A minibinder against a Neisseriales DNA-deoxyinosine glycosylase

The starting design is a helical minibinder of 81 residues that lays its fourth helix across surface loops of a DNA-deoxyinosine glycosylase from Neisseriales. Every structure and every effect on binding described here is computed, not measured.

Target: MTEFSECFPPVTQRNTKVLVLGSLPGAISLSQQQYYAHPRNHFWPIIAEIILPEILPTNYPERLSALLSAQIGLWDVVAKAQRKGSLDNDIREATHNSLGGLIETLPALKLVVFNGKTAGKAASQLPEGLAHLVLPSTSPAYTLPFKEKLAAWLAIKDYL

Starting binder: SSEELREELKYYSETLASQDQYSEAIEKFGKENGLSDEEIIKLLKKFGDEAEREGDFILAIFFRDLEDANEEKLKQKLANQ

A model of the two together, with the target as the first chain:
Amino acid sequence: MTEFSECFPPVTQRNTKVLVLGSLPGAISLSQQQYYAHPRNHFWPIIAEIILPEILPTNYPERLSALLSAQIGLWDVVAKAQRKGSLDNDIREATHNSLGGLIETLPALKLVVFNGKTAGKAASQLPEGLAHLVLPSTSPAYTLPFKEKLAAWLAIKDYL
Amino acid sequence: SSEELREELKYYSETLASQDQYSEAIEKFGKENGLSDEEIIKLLKKFGDEAEREGDFILAIFFRDLEDANEEKLKQKLANQ
């Protein structure tokens, strides 16, 4: 059976200063309908360090509220993609999100962060003059230690 | 074989395997077959390309993240020499 994965709605507000874009949700995130739900994904532990002295709640809706209060937004660059092999190796059914459309709604935006190099391929879609960083993927498949990922991700604090 | 490694890593991608399990599998295969770091990176790229060609985009991203991490490890190794 062929299935399509859809990204989650953006988590942003007008005062968002940093927008984090992943590629698309992984299997566990889709199953739980939560951004970065894999228990070994480093995203939320990294956010917890960035927002200190504020404390990141354990409850997911409250985590999203804390993220927004810290002026950090979330989305993914791929809107829909095929989850499993299907009809033909030459068919790629991916629909990409309109990054420009979302960015127009964010007058305070200072930085776009791409979570990993695959997501970072979308940097060419950004408006001229908008700063961006391609940071180490928080996925457990990006096998660098947490401290190395954290060191790179701390750069976003300069824009908050 | 390289196909056996690919299937082992795919299995790990479908379970809650740790980063250490990914790394140990790759290192063991590389040592058993006398592969350089560069050859391992090319193999992981091949796995990602194959997964994408097969239409398994989630698996493709998994292999691309592994490839990218191994490139970064090599870069750090060379910078420390």

The binder's fourth helix runs along the target loop from Ser137 to Leu144 and reaches target Lys117. Binder Gln19 and Tyr22, in the second helix, meet the same loop, while binder Leu16 rests on target His38 and Pro39. Each round makes changes to the baseline, the best binder so far.

The first round combines p.Asp56Glu, at a loop residue grazing target Arg83 to Gly85, with p.Ala69Ile, where the alanine rests on target Tyr142 and Thr143. Computed binding goes down sharply. No reliable pose emerges; the branched isoleucine may crowd the target loop.

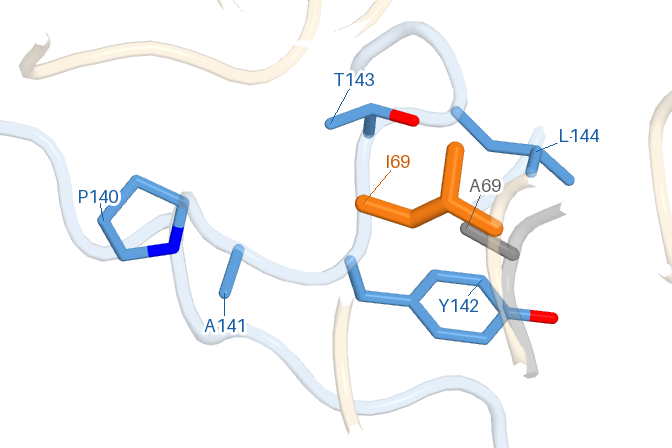
The change p.Ala69Ile, laid onto the baseline pose near target Tyr142 and Thr143, with the old side chain gray, the new one orange and target residues blue. Only one of the repeated predictions is pictured each time, with dashes for its possible hydrogen bonds; a bond that most other predictions lack is treated as absent in the text.

Next come p.Phe62Tyr, p.Leu66His and p.Ala69Arg. Phe62 and Leu66 both cover target Ala141, Leu66 adding a backbone hydrogen bond, and Ala69 lies beside them. The set is computed to be highly unfavorable. The binder has no dependable placement, perhaps because polar groups enter a nonpolar patch.

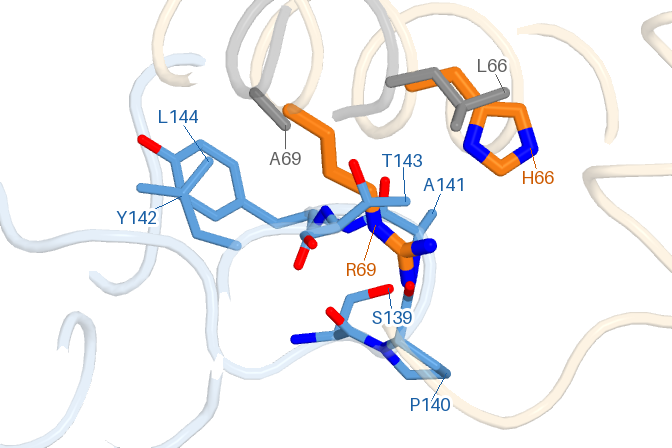
The changes p.Ala69Arg and p.Leu66His, laid onto the baseline pose near target Ala141 to Thr143.

Round three makes p.Phe57Tyr and p.Glu72Phe, at fourth-helix residues touching target Ala81 and Leu144 respectively. The modelled interaction gets much stronger, and both are carried forward. Each keeps its partner, while binder Gln19 gains a hydrogen bond to target Lys149 and binder Gln76 loses one to target Glu148. A phenyl ring plausibly suits leucine, but neither change is tested alone.

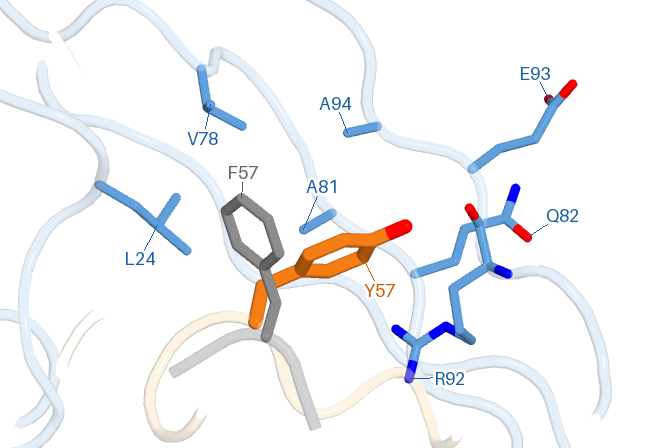
The change p.Phe57Tyr beside target Ala81 and Gln82.

With p.Asp68Glu and p.Glu71Gln, round four alters an aspartate lying against target Lys117 and Tyr142 and a glutamate salt-bridged to that lysine. Computed binding drops steeply. Glu68 keeps both contacts, but neutral Gln71 only brushes the lysine, so the lost charge pair is the likelier cause.

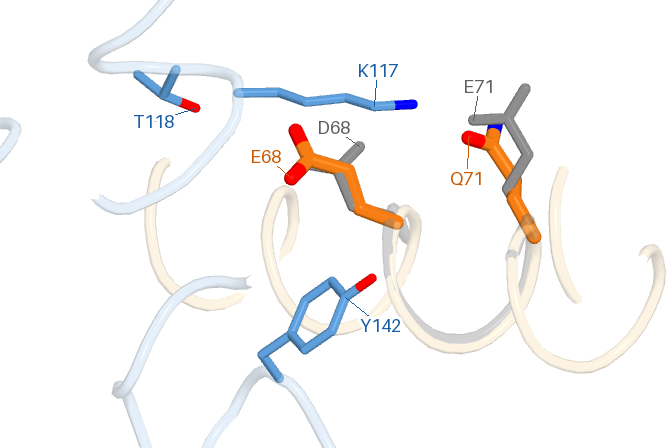
The changes p.Asp68Glu and p.Glu71Gln near target Lys117 and Tyr142.

Round five tries p.Gln19Asp, p.Ile61Leu and p.Asp68Tyr. Gln19 hydrogen-bonds to target Lys149 and the Leu144 backbone, Ile61 touches target Ser23 and Leu24, and Asp68 meets target Lys117 and Tyr142. The modelled interaction gets weaker. Tyr68 keeps its neighbors, Leu61 trades target Leu24 for Thr118, and Asp19 loses both hydrogen bonds, probably for lack of reach.

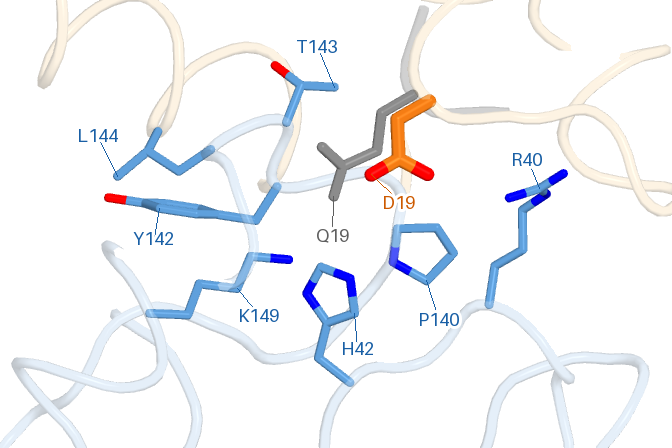
The change p.Gln19Asp near target Thr143, Leu144 and Lys149.

In round six, p.Ser23Gln replaces a binder serine grazing target Thr143, p.Arg53Tyr an arginine with no steady partner, and p.Leu66Tyr the leucine on target Ala141. Computed binding falls a long way. Gln23 hydrogen-bonds to target Thr143 and Tyr53 meets target Arg92, but Tyr66 lacks the backbone bond to Ala141. Its bulk may push the two backbones apart.

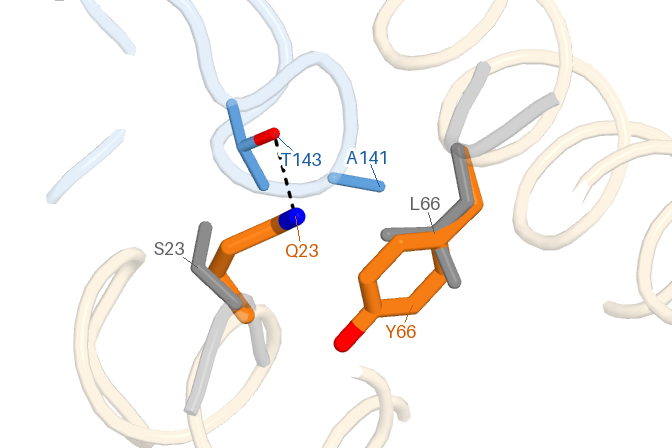
The changes p.Leu66Tyr and p.Ser23Gln beside target Ala141 and Thr143.

Round seven pairs p.Asp65Glu, at an aspartate hydrogen-bonded to target Ser137, with p.Ala69Tyr, at the alanine on target Tyr142. The pair is computed to be unfavorable. Glu65 keeps its bond and Tyr69 spreads over target Tyr142 to Leu144, yet binder Leu66 loses its backbone bond. Longer side chains may hold the helix off the loop.

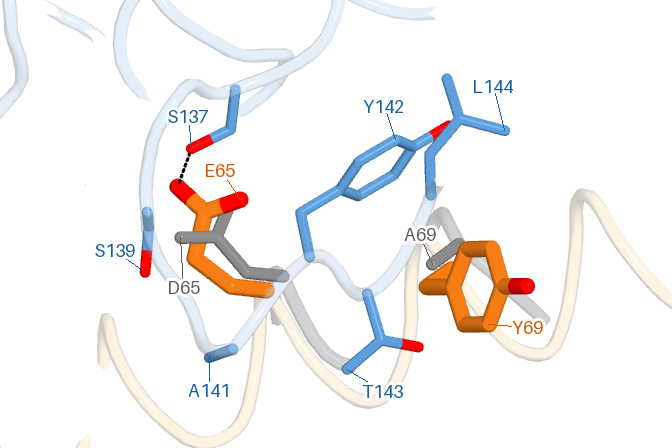
The changes p.Asp65Glu and p.Ala69Tyr along target Ser137 to Leu144.

Round eight brings p.Lys31Glu, which has no steady target contact, p.Tyr57Phe, on target Ala81, and p.Ile58Glu, where the isoleucine now touches target Gly26. Computed binding goes up, and all three enter the baseline. Phe57 also reaches target Gln82, and Glu58 hydrogen-bonds to the backbone of target Ala27. A carboxylate suits an exposed amide at the start of a helix, which may contribute.

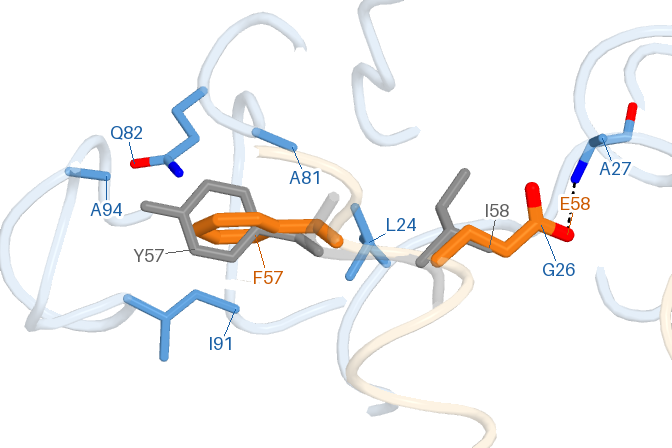
The changes p.Tyr57Phe and p.Ile58Glu near target Gly26, Ala27, Ala81 and Gln82.

The ninth round applies p.Ala69Gly and p.Phe72Glu to residues resting on target Tyr142 and Leu144. The modelled interaction becomes far weaker. Glu72 still touches the leucine, but Gly69 hardly meets the loop. Glycine removes a packing methyl group and may loosen the helix.

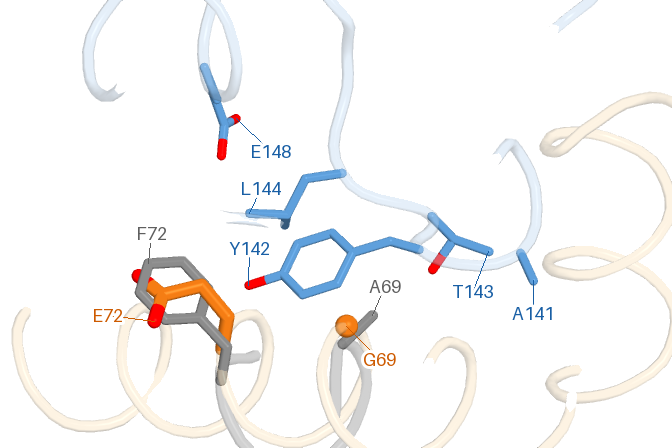
The changes p.Ala69Gly and p.Phe72Glu near target Tyr142 to Leu144.

Round ten repeats p.Ala69Gly and p.Phe72Glu and adds p.Lys73Ile, replacing a lysine that hydrogen-bonds to target Thr143 and touches Leu144. Computed binding is again far below the baseline. Ile73 contacts both residues without hydrogen bonds, Gly69 remains barely engaged, and binder Leu16 loses its hold on target His38 to Arg40. Isoleucine evidently cannot rescue the pair.

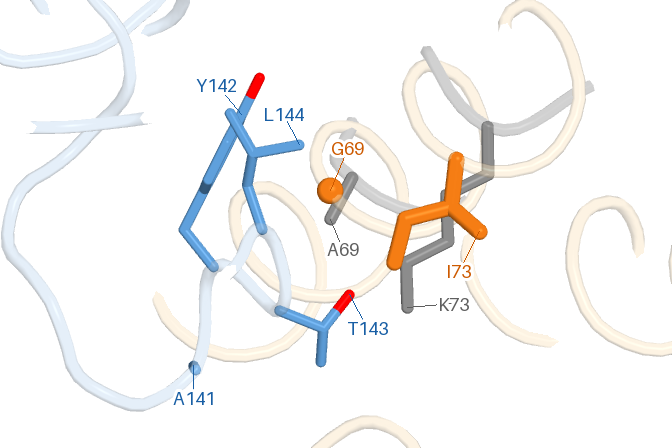
The changes p.Lys73Ile and p.Ala69Gly near target Tyr142 to Leu144.

Round eleven introduces p.Ala17Met, at a loop residue skimming target Arg40, p.Arg64Ser, at a positive charge near target Lys121, and p.Lys73Trp, at the lysine bonded to target Thr143. The combination is computed to be strongly unfavorable. Met17 adds little, Ser64 hydrogen-bonds to target Thr118, and Trp73 lies on target Leu144 and Pro145. Binder Ile61 leaves target Leu24, hinting at a shifted helix, but the contacts do not identify a cause.

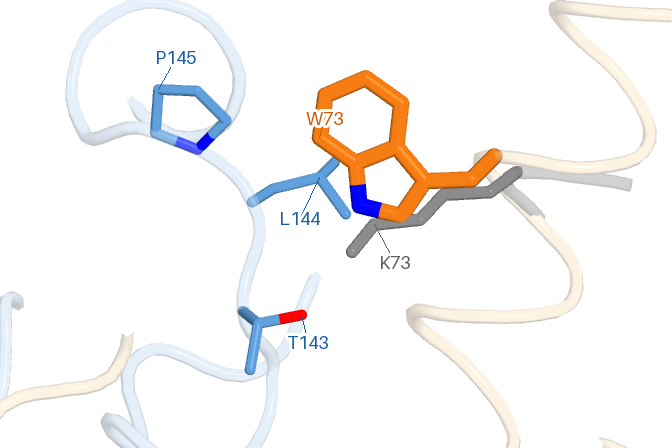
The change p.Lys73Trp beside target Thr143, Leu144 and Pro145.

In round twelve, p.Tyr22Leu replaces a ring covering target Pro140, Ala141 and Thr143, and is joined by p.Phe72Glu and p.Lys73Ile, both at residues touching target Leu144. The modelled interaction strengthens, giving a new baseline. Leu22 touches only target Thr143, Glu72 and Ile73 lie on Leu144, and binder Gln19 gains a bond to the Thr143 backbone. The contrast with round ten suggests that Gly69 is harmful, Leu22 helpful, or both.

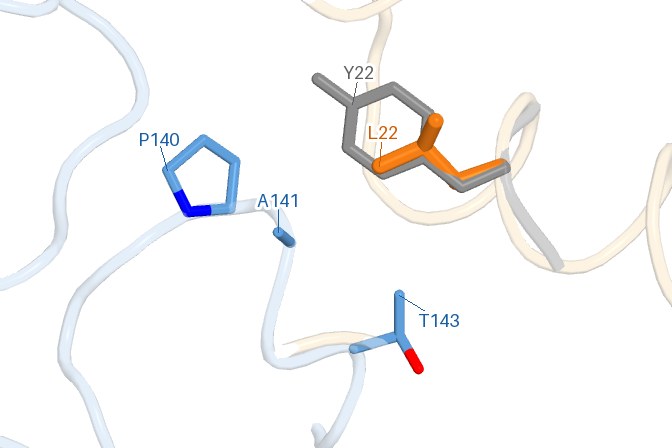
The change p.Tyr22Leu near target Pro140, Ala141 and Thr143.

Round thirteen tests p.Arg64Ser near target Lys121, p.Ala69His against target Tyr142 and Thr143, and p.Ile73Met on target Leu144. Computed binding goes down heavily. The pose is too uncertain to read, though histidine may fit poorly in the alanine's place.

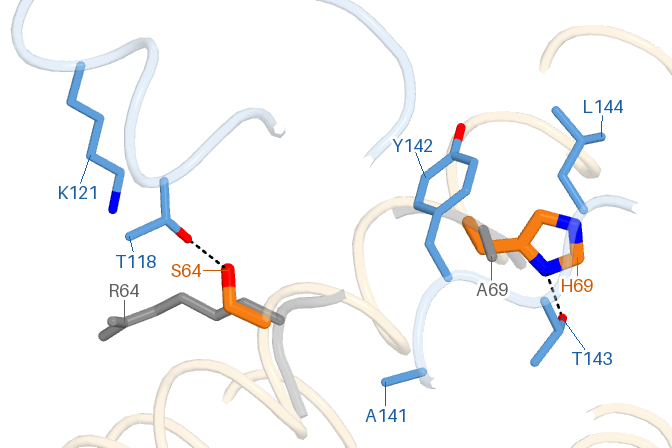
The changes p.Ala69His and p.Arg64Ser with target Lys121, Tyr142 and Thr143.

Three side chains shrink in round fourteen: p.Ala17Gly at the edge of target Arg40, p.Phe62Val on target Ala141, and p.Glu71Asp at the salt bridge to target Lys117. The modelled interaction gets much weaker. Gly17 stays marginal, Val62 scarcely reaches the alanine, and Asp71 has no stable partner. The latter two are probably too short.

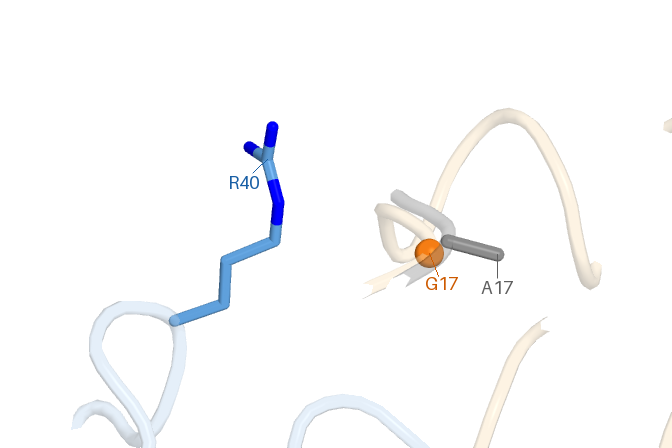
The change p.Ala17Gly beside target Arg40.

Round fifteen makes p.Leu16Ala, at the leucine on target His38 and Pro39, and p.Leu66Val, at the one on target Ala141. Together they are computed to be very unfavorable. Val66 keeps its contacts, whereas Ala16 retains only a backbone bond to target Arg40. Lost packing at position 16 is a likely cause, though valine also suits helices less well.

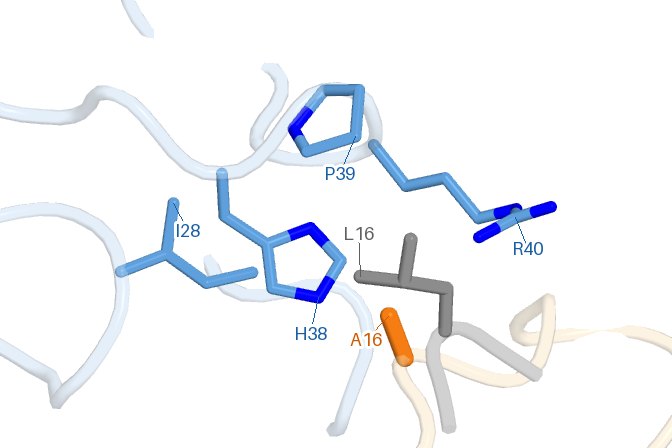
The change p.Leu16Ala near target His38, Pro39 and Arg40.

Round sixteen combines p.Leu16Gly, at the same leucine, with p.Asp65Glu and p.Ala69Ile, at residues meeting target Ser137 and Tyr142 respectively. Computed binding declines greatly. Gly16 gives up its packing, and although Glu65 and Ile69 touch more of the loop, binder Leu66 loses its backbone bond. As in round seven, added bulk may prevent a close approach.

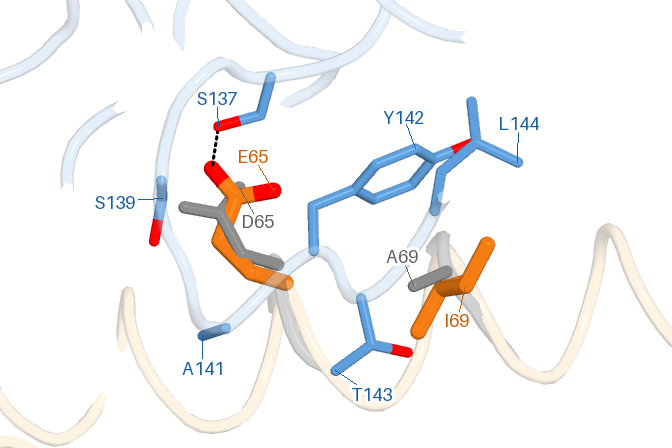
The changes p.Asp65Glu and p.Ala69Ile along target Ser137 to Leu144.

Round seventeen makes p.Glu54Asp, at a third-helix residue grazing target Gly85 and Arg92, along with p.Phe62Leu on target Ala141 and p.Glu72Pro on target Leu144. The modelled interaction weakens drastically. No trustworthy pose is found; proline, lacking an amide hydrogen, may break the fourth helix.

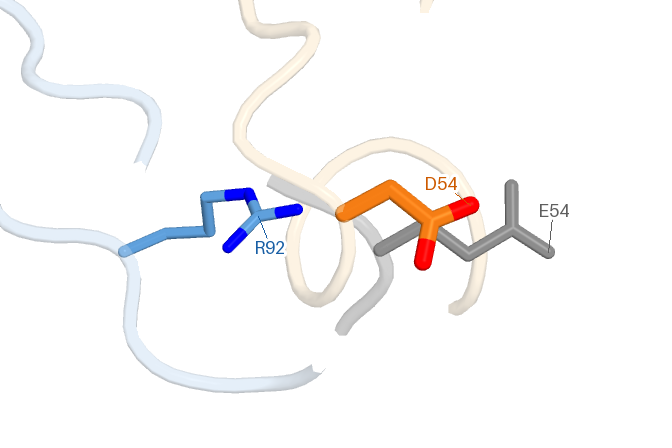
The change p.Glu54Asp near target Arg92.

The best design is that of round twelve, with a confidently modelled interface and computed binding far above the start. It carries p.Tyr22Leu, p.Lys31Glu, p.Ile58Glu and p.Lys73Ile. Both changes from round three have been reversed, so neither appears essential.

Final binder: SSEELREELKYYSETLASQDQLSEAIEKFGEENGLSDEEIIKLLKKFGDEAEREGDFELAIFFRDLEDANEEILKQKLANQ

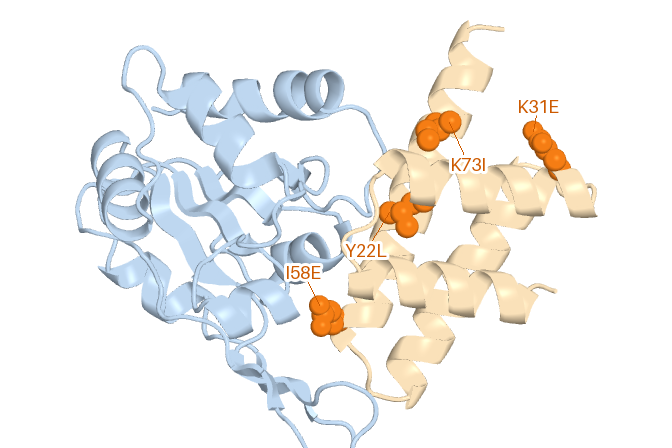
The final complex, with the target pale blue, the binder pale orange and side chains that differ from the start as orange spheres.

Although no change is made singly, the predictions favor a binder that sits close against the target loop from Ser137 to Leu144. On the binder, that means Asp65 for the hydrogen bond to target Ser137, Phe62 and Leu66 over target Ala141, and a small alanine at position 69. Around this center they favor Leu16 on target His38 and Pro39, Gln19 for its hydrogen bonds, and Glu71, charged and long enough to pair with target Lys117. Leucine at 22, glutamate at 58 and isoleucine at 73 accompany predicted gains, while position 57 accepts either phenylalanine or tyrosine and position 72 either glutamate or phenylalanine. The predictions disfavor glycine or proline in the fourth helix, shorter side chains at 16, 19, 62 or 71, and extra bulk at 65, 66 or 69, even when it adds contacts.